Minibinder variants against a MerR family regulator

The target is a MerR family DNA-binding transcriptional regulator from Micrococcales, or possibly one domain of it.

Target sequence: MKASPTIPVSWSVGELAARVGVAPHVLRYWEDVGLLSPGRSSSGYRRYSRDDLVRVLTIQSSKVAGMSLDQVRALLDVDAEGRAEVLQGHLAALAAQTRELERSRMMTEHALRCRAHDVAQCPRFASYVEDLVGGVAREPGADGIPGWSEGLRPAREPDPPG

Starting binder, the first template for mutation: SNQEIINVAQADIAYMESLPDGKLNVDDVQEDLLDLLNMFIPDEGRVASIMNKTDKVAATGDKKKIKKILIKELKNLIKEIRKAMQ

Predicted starting complex, target first:
């Protein structure tokens, strides 16, 4: 006989933190900035609903995708002023990041096949560097060498101060 | 799972150790400690005893002592869970 797991109606802060792999102070920070609004027990302790779990998972996914706090707020609040502009701006930023990742993927594949022991000695990379020095903009993939980006944003922003 | 409880406890310890002086929200950390203890320890009397110790230290108002006792109890819980996982 298989035992079916019981899904709780609600979670305490510690239970939710354990379930989603998020520190409790981060859940409280999201509450402070208006991304979460958990209920309270009769004793005053936080109780997170299933809708709160969905919001937490959405926030986590959005941070991995590189969204700022304001962009996440616009995602989660359909009534936010300027929501469409914020989300369209994020889509444009994602398109730019996708182009950079595609460039990096192609360069990595080329480096794997290149018989030179050093990527800097690869003729295609040398050609790309020559074009950058000369001010020529190149499309990714057309020459087989993706461009390098400096100052890439971290994949995840650090947790806010307490 | 037991590992998830450890991870949350470790996250709280790291958070408290990162705080500037005077920024600790004692009620929030005590809520976390209570939740984690209840997830692992079935004996309500034992959990209450641990929480009473932290309440007594919190009543002193000494922020260094309060932080120290809360970290100590989180570390004790982690140690106990790891022993049970062996």
């Amino acid at each position: 006989m298989k035992a079916s797991p019981t899904i709780p109606v609600s979670w305490s802060v510690g239970e939710l933190a354990a379930r989603v792999g998020v520190a409790p102070h981060v859940l409280r920070y999201w509450e402070d900035v208006g991304l979460l609004s958990p209920g309270r027990s009769s004793s005053g302790y936080r109780r997170y609903s299933r809708d709160d779990l969905v919001r937490v998972l959405t926030i986590q996914s959005s941070k991995v995708a590189g969204m700022s706090l304001d962009q996440v707020r616009a995602l989660l609040d359909v009534d936010a002023e300027g929501r469409a502009e914020v989300l369209q701006g994020h889509l444009a930023a994602l398109a730019a990041q996708t182009r950079e990742l595609e460039r990096s993927r192609m360069m990595t594949e080329h480096a794997l096949r290149c018989r030179a022991h050093d990527v800097a000695q690869c003729p295609r990379f040398a050609s790309y560097v020559e074009d950058l020095v000369g001010g020529v903009a190149r499309e990714p993939g057309a020459d087989g060498i993706p461009g390098w980006s400096e100052g890439l944003r971290p994949a995840r922003e650090p947790d806010p101060p307490g | 799972s037991n590992q998830e409880i450890i991870n949350v406890a470790q996250a709280d310890i790291a958070y408290m150790e990162s705080l500037p002086d005077g920024k600790l929200n004692v009620d929030d950390v005590q809520e976390d400690l209570l939740d984690l203890l209840n997830m692992f320890i079935p004996d309500e009397g034992r959990v209450a005893s641990i929480m009473n110790k932290t309440d007594k230290v919190a009543a002193t108002g000494d922020k260094k002592k309060i932080k120290k006792i809360l970290i100590k109890e989180l570390k004790n819980l982690i140690k106990e869970i790891r022993k049970a996982m062996q």

Every structure and binding effect described here is a computational prediction, with no experimental measurement behind it.

1. Y15L replaces a tyrosine on the binder's first helix that rests against target H25. This variant is predicted to bind less tightly than the template. It has no reliable modelled pose, but leucine may be a poorer partner than an aromatic ring for the flat histidine side chain.

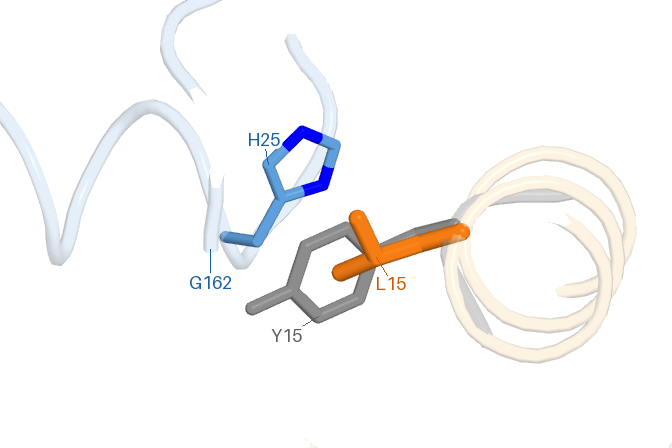
Y15L laid onto the template's pose near target H25, with the old side chain gray, the new one orange and target residues blue. Throughout, dashed lines are the polar contacts of just the one model drawn; the discussion ignores those that don't recur across predictions.

2. D35Q changes an aspartate on the second helix that hydrogen bonds to target S12 and the backbone of V13 and G14, and also lies against G14. Predicted engagement with the target fades sharply, and the binder cannot be placed with confidence. A short carboxylate suits the exposed backbone amides at the start of a helix, and this template seems to depend on that arrangement.

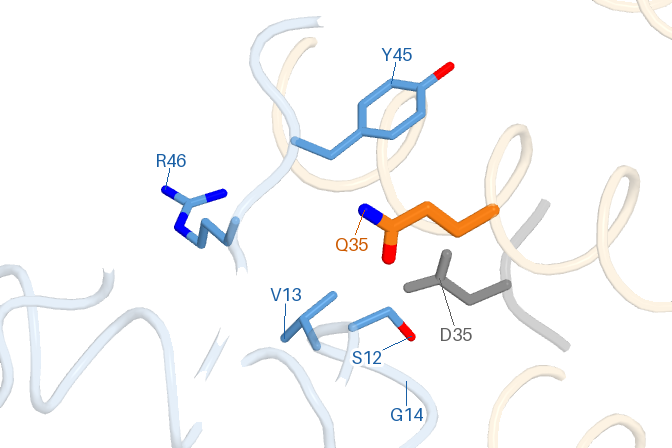
D35Q beside target S12, V13, G14, Y45 and R46.

3. M39L alters a second-helix methionine that contacts target E15. With leucine, the binder is expected to hold the target less firmly. No dependable pose emerges, though a branched side chain may follow this surface less easily than flexible methionine.

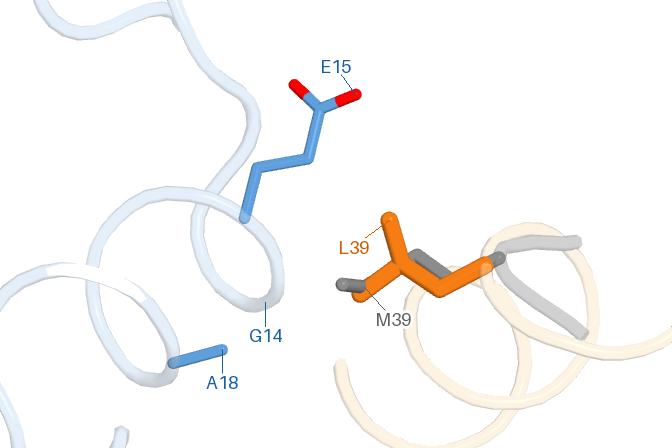
M39L with target G14, E15 and A18.

4. V8W puts tryptophan on the first helix, where valine sits against target A17, A18 and P24. The computed consequence for complex formation is a loss. The variant's placement is uncertain, and the indole is probably too large for the space valine occupies.

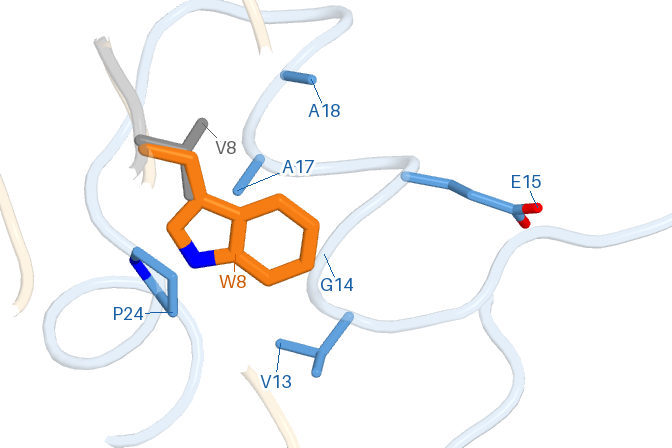
V8W laid onto the template's pose near target A17, A18 and P24.

5. V29Q changes a second-helix valine that has no consistent contact with the target. The variant is predicted to bind more tightly and becomes the template. Q29 only grazes target R28. A polar amide may be a better neighbor for arginine, although so light a contact hardly explains the gain.

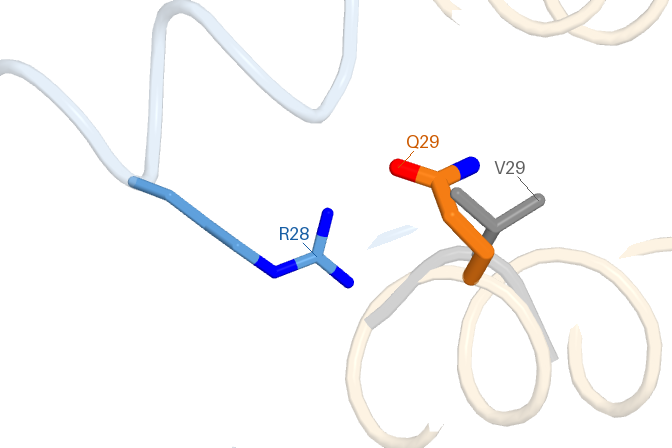
V29Q near target R28.

6. L34H replaces a second-helix leucine lying against target Y45. Predicted engagement intensifies, and the template now carries both V29Q and L34H. H34 keeps the tyrosine contact while its neighbors adjust: binder E31 settles against target R46, and binder M39 takes over from D35 in packing against target G14. The gain could come from pairing two rings or from these small shifts.

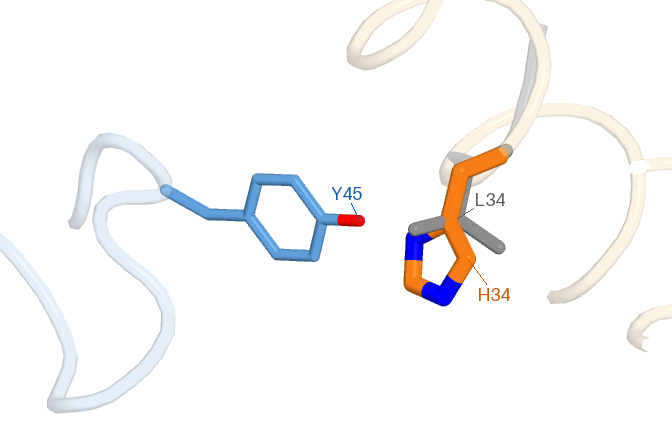
L34H beside target Y45.

7. D35H substitutes histidine for the aspartate that hydrogen bonds to target S12 and the backbone of V13 and G14. The binder is predicted to hold the target far less firmly. There is no trustworthy pose to inspect, but a rigid ring plausibly fits badly so close to the target's backbone.

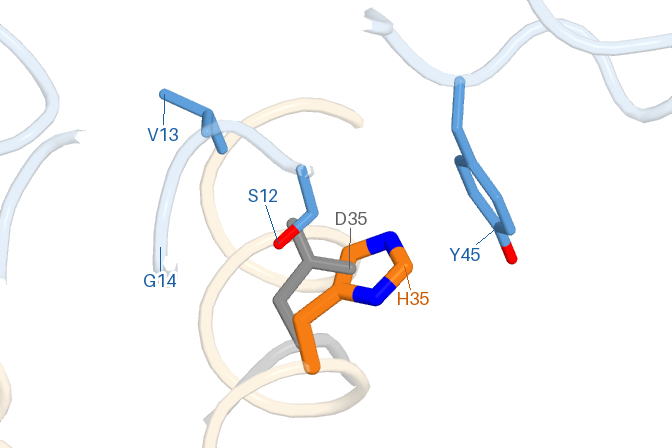
D35H with target S12, V13, G14 and Y45.

8. E31S changes a second-helix glutamate that lies against target V13, Y45 and R46, making both a salt bridge and a backbone hydrogen bond with R46. The computed result is a large loss in complex formation. S31 merely brushes target Y45, binder H34 leaves that ring, and binder Q29 loses a hydrogen bond it makes to target R28 in the template. Binder D28 gains a backbone hydrogen bond to target R28, evidently too little to compensate. Serine seems to lack the necessary reach and charge.

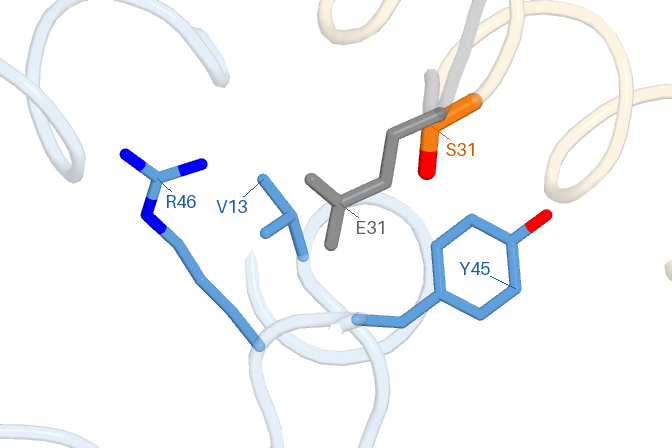
E31S with target V13, Y45 and R46.

9. D35Q is now made in the template carrying Q29 and H34, where the aspartate still bonds to target S12, V13 and G14. This variant is predicted to bind about as tightly as the template and is not kept. Q35 gives up those hydrogen bonds but packs against target S12, V13 and Y45, while binder H34 gains a hydrogen bond to Y45. That bond, impossible for the original leucine, may explain why the same mutation was so costly in variant 2.

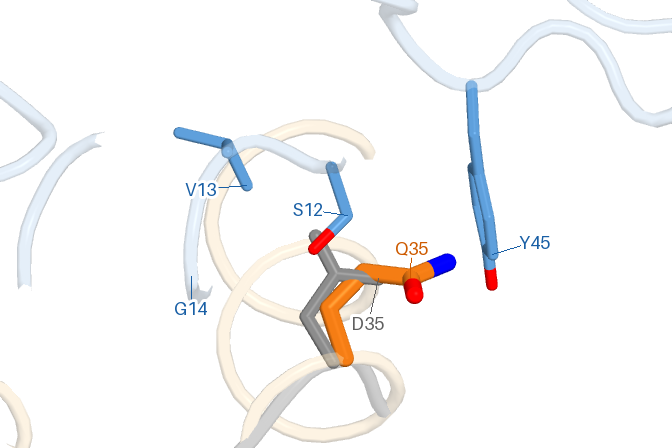
D35Q with target S12, V13, G14 and Y45.

10. Y15L is made in the current template, whose tyrosine still rests on target H25. Modelled engagement fades. L15 keeps the histidine contact, while around target R28, binder D28 gains a backbone hydrogen bond, E31 gains a salt bridge and Q29 loses its hydrogen bond. A loss in both backgrounds suggests that tyrosine offers more than simple hydrophobic contact.

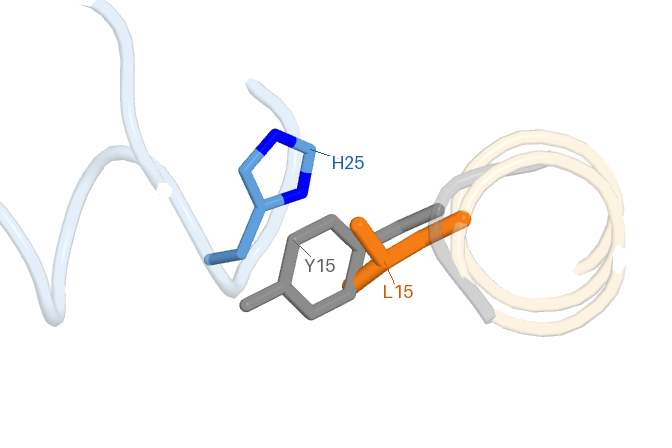
Y15L beside target H25.

11. D12T replaces a first-helix aspartate that leans on target P24. With threonine, the binder is expected to hold the target about as firmly, so the template stands. T12 scarcely reaches the proline, and binder D35 loses its hydrogen bond to target S12. Neither original contact appears decisive here.

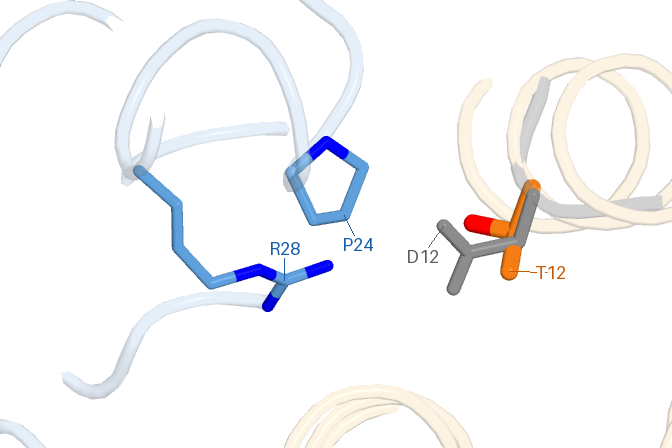
D12T near target P24 and R28.

12. E31N puts asparagine in place of the glutamate that spans target V13, Y45 and R46. Complex formation suffers a large predicted loss. N31 contacts only Y45, binder H34 comes off that ring, and binder D35 loses its bond to the target V13 backbone. As with serine, a shorter neutral residue gives up target R46 and appears to unsettle its neighbors.

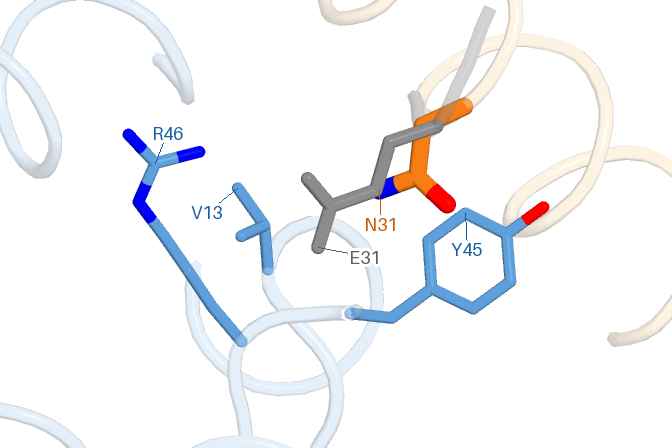
E31N with target V13, Y45 and R46.

13. E31R exchanges the same glutamate, the salt-bridge partner of target R46, for arginine. The variant is predicted to bind far less tightly than the template. Its pose is unresolved, but repulsion between the two arginines is a reasonable explanation, on top of the missing carboxylate.

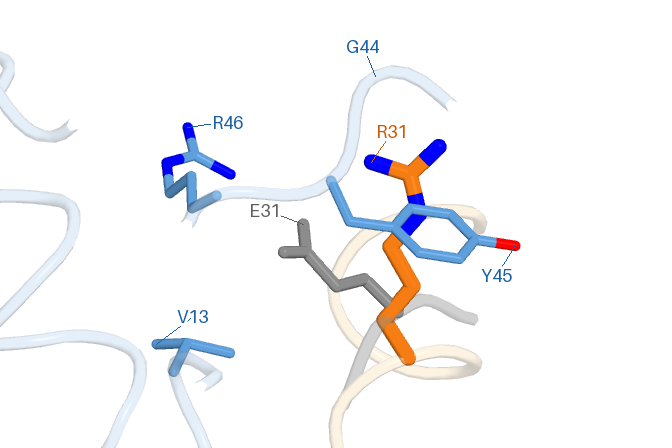
E31R with target V13, G44, Y45 and R46.

14. E31F places an aromatic ring where the glutamate meets target V13, Y45 and R46. Predicted engagement falls steeply, and no convincing pose is found. Phenylalanine can make neither the salt bridge nor the backbone hydrogen bond, and hydrophobic bulk apparently cannot replace them.

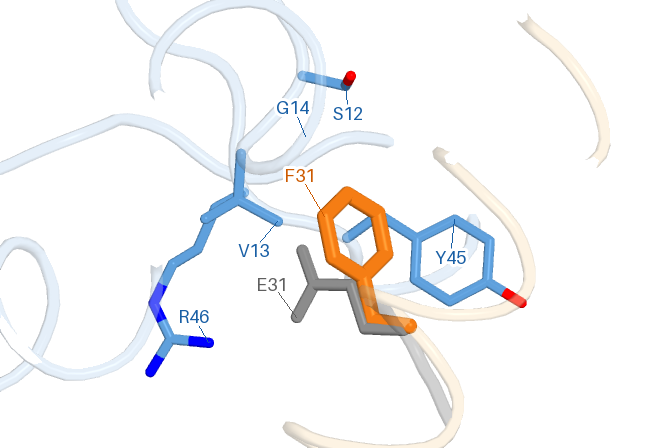
E31F laid onto the template's pose near target V13, Y45 and R46.

15. N2Y changes an asparagine at the start of the first helix that makes no lasting target contact. The binder is predicted to hold the target about as firmly, and the mutation is not retained. Y2 finds no regular partner either, presumably because it lies outside the interface.

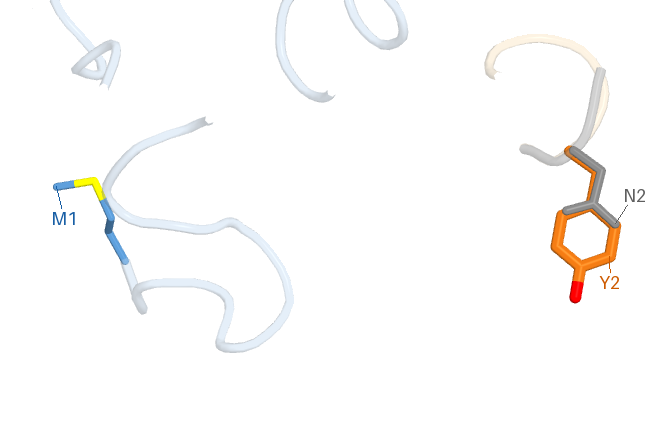
N2Y with target M1.

16. D28L replaces a second-helix aspartate that forms salt bridges with target R28 and R46. The computed effect on complex formation is a large loss, with no reliable placement of the binder. Leucine probably leaves both arginines short of a countercharge.

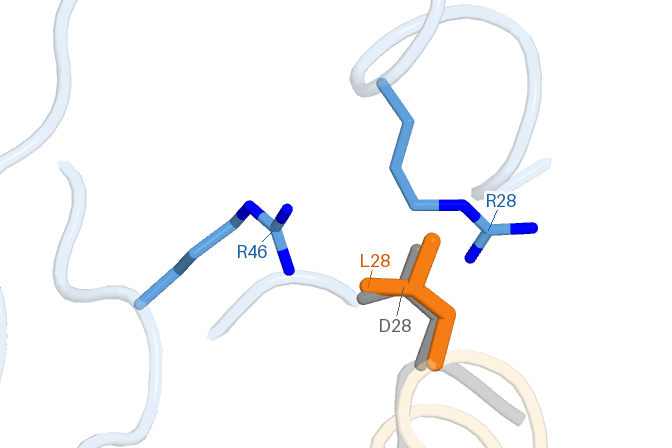
D28L with target R28 and R46.

17. D12W introduces tryptophan where the binder's aspartate touches target P24. This variant is predicted to bind far less tightly than the template, and its position on the target is uncertain. Since neutral threonine is tolerated, the ring's bulk is a likelier cause than the lost charge.

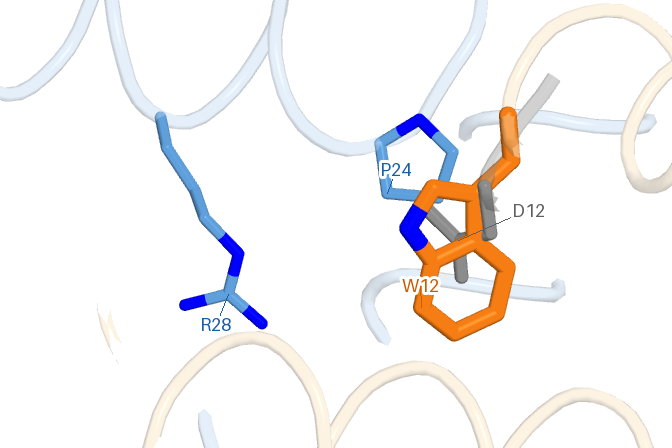
D12W near target P24 and R28.

18. D12E lengthens that same aspartate beside target P24 by one methylene. Predicted engagement intensifies, and the mutation is kept. E12 still contacts P24, and now also packs against target H25, hydrogen bonds to its side chain and backbone, and forms a salt bridge with target R28. Binder A11 loses contact with target A23, and binder Q29 loses its bond to R28. The extra reach seems to bring the carboxylate to partners that outweigh those losses.

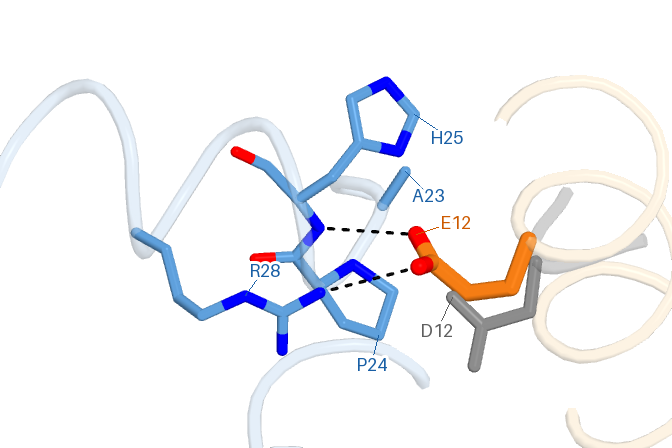
D12E with target A23, P24, H25 and R28.

The best design overall carries D12E, V29Q and L34H. Its interface is modelled with confidence, and it is predicted to bind far better than the starting binder.

Final sequence: SNQEIINVAQAEIAYMESLPDGKLNVDDQQEDLHDLLNMFIPDEGRVASIMNKTDKVAATGDKKKIKKILIKELKNLIKEIRKAMQ

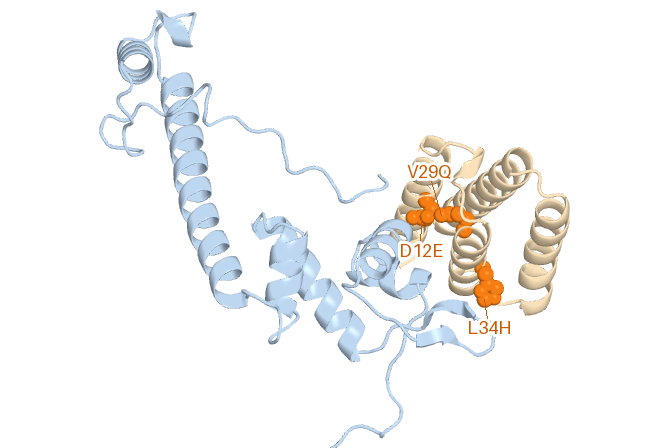
The final complex, with the target pale blue, the binder pale orange and the side chains that differ from the start as orange spheres.

The predictions favor a binder that presents acidic side chains to target R28 and R46. Binder E31 tolerates none of the short polar, basic or aromatic replacements tried, and binder D28, which bridges both arginines, fares very poorly as leucine. At binder position 12, glutamate is preferred, apparently because it reaches target H25 and R28. Binder D32 also pairs with R28, though its contribution is untested. Binder D35 suits the target's S12 to G14 segment, with glutamine matching it only in the background containing Q29 and H34.

Around these acids, the predictions favor binder V8 against target A17, A18 and P24, aromatic Y15 against target H25, H34 against target Y45, flexible M39 over target G14 and E15, and polar glutamine over valine at position 29. They argue against tryptophan at binder positions 8 and 12, histidine at 35, leucine at 15 and 39, and removing the carboxylates at 28 and 31.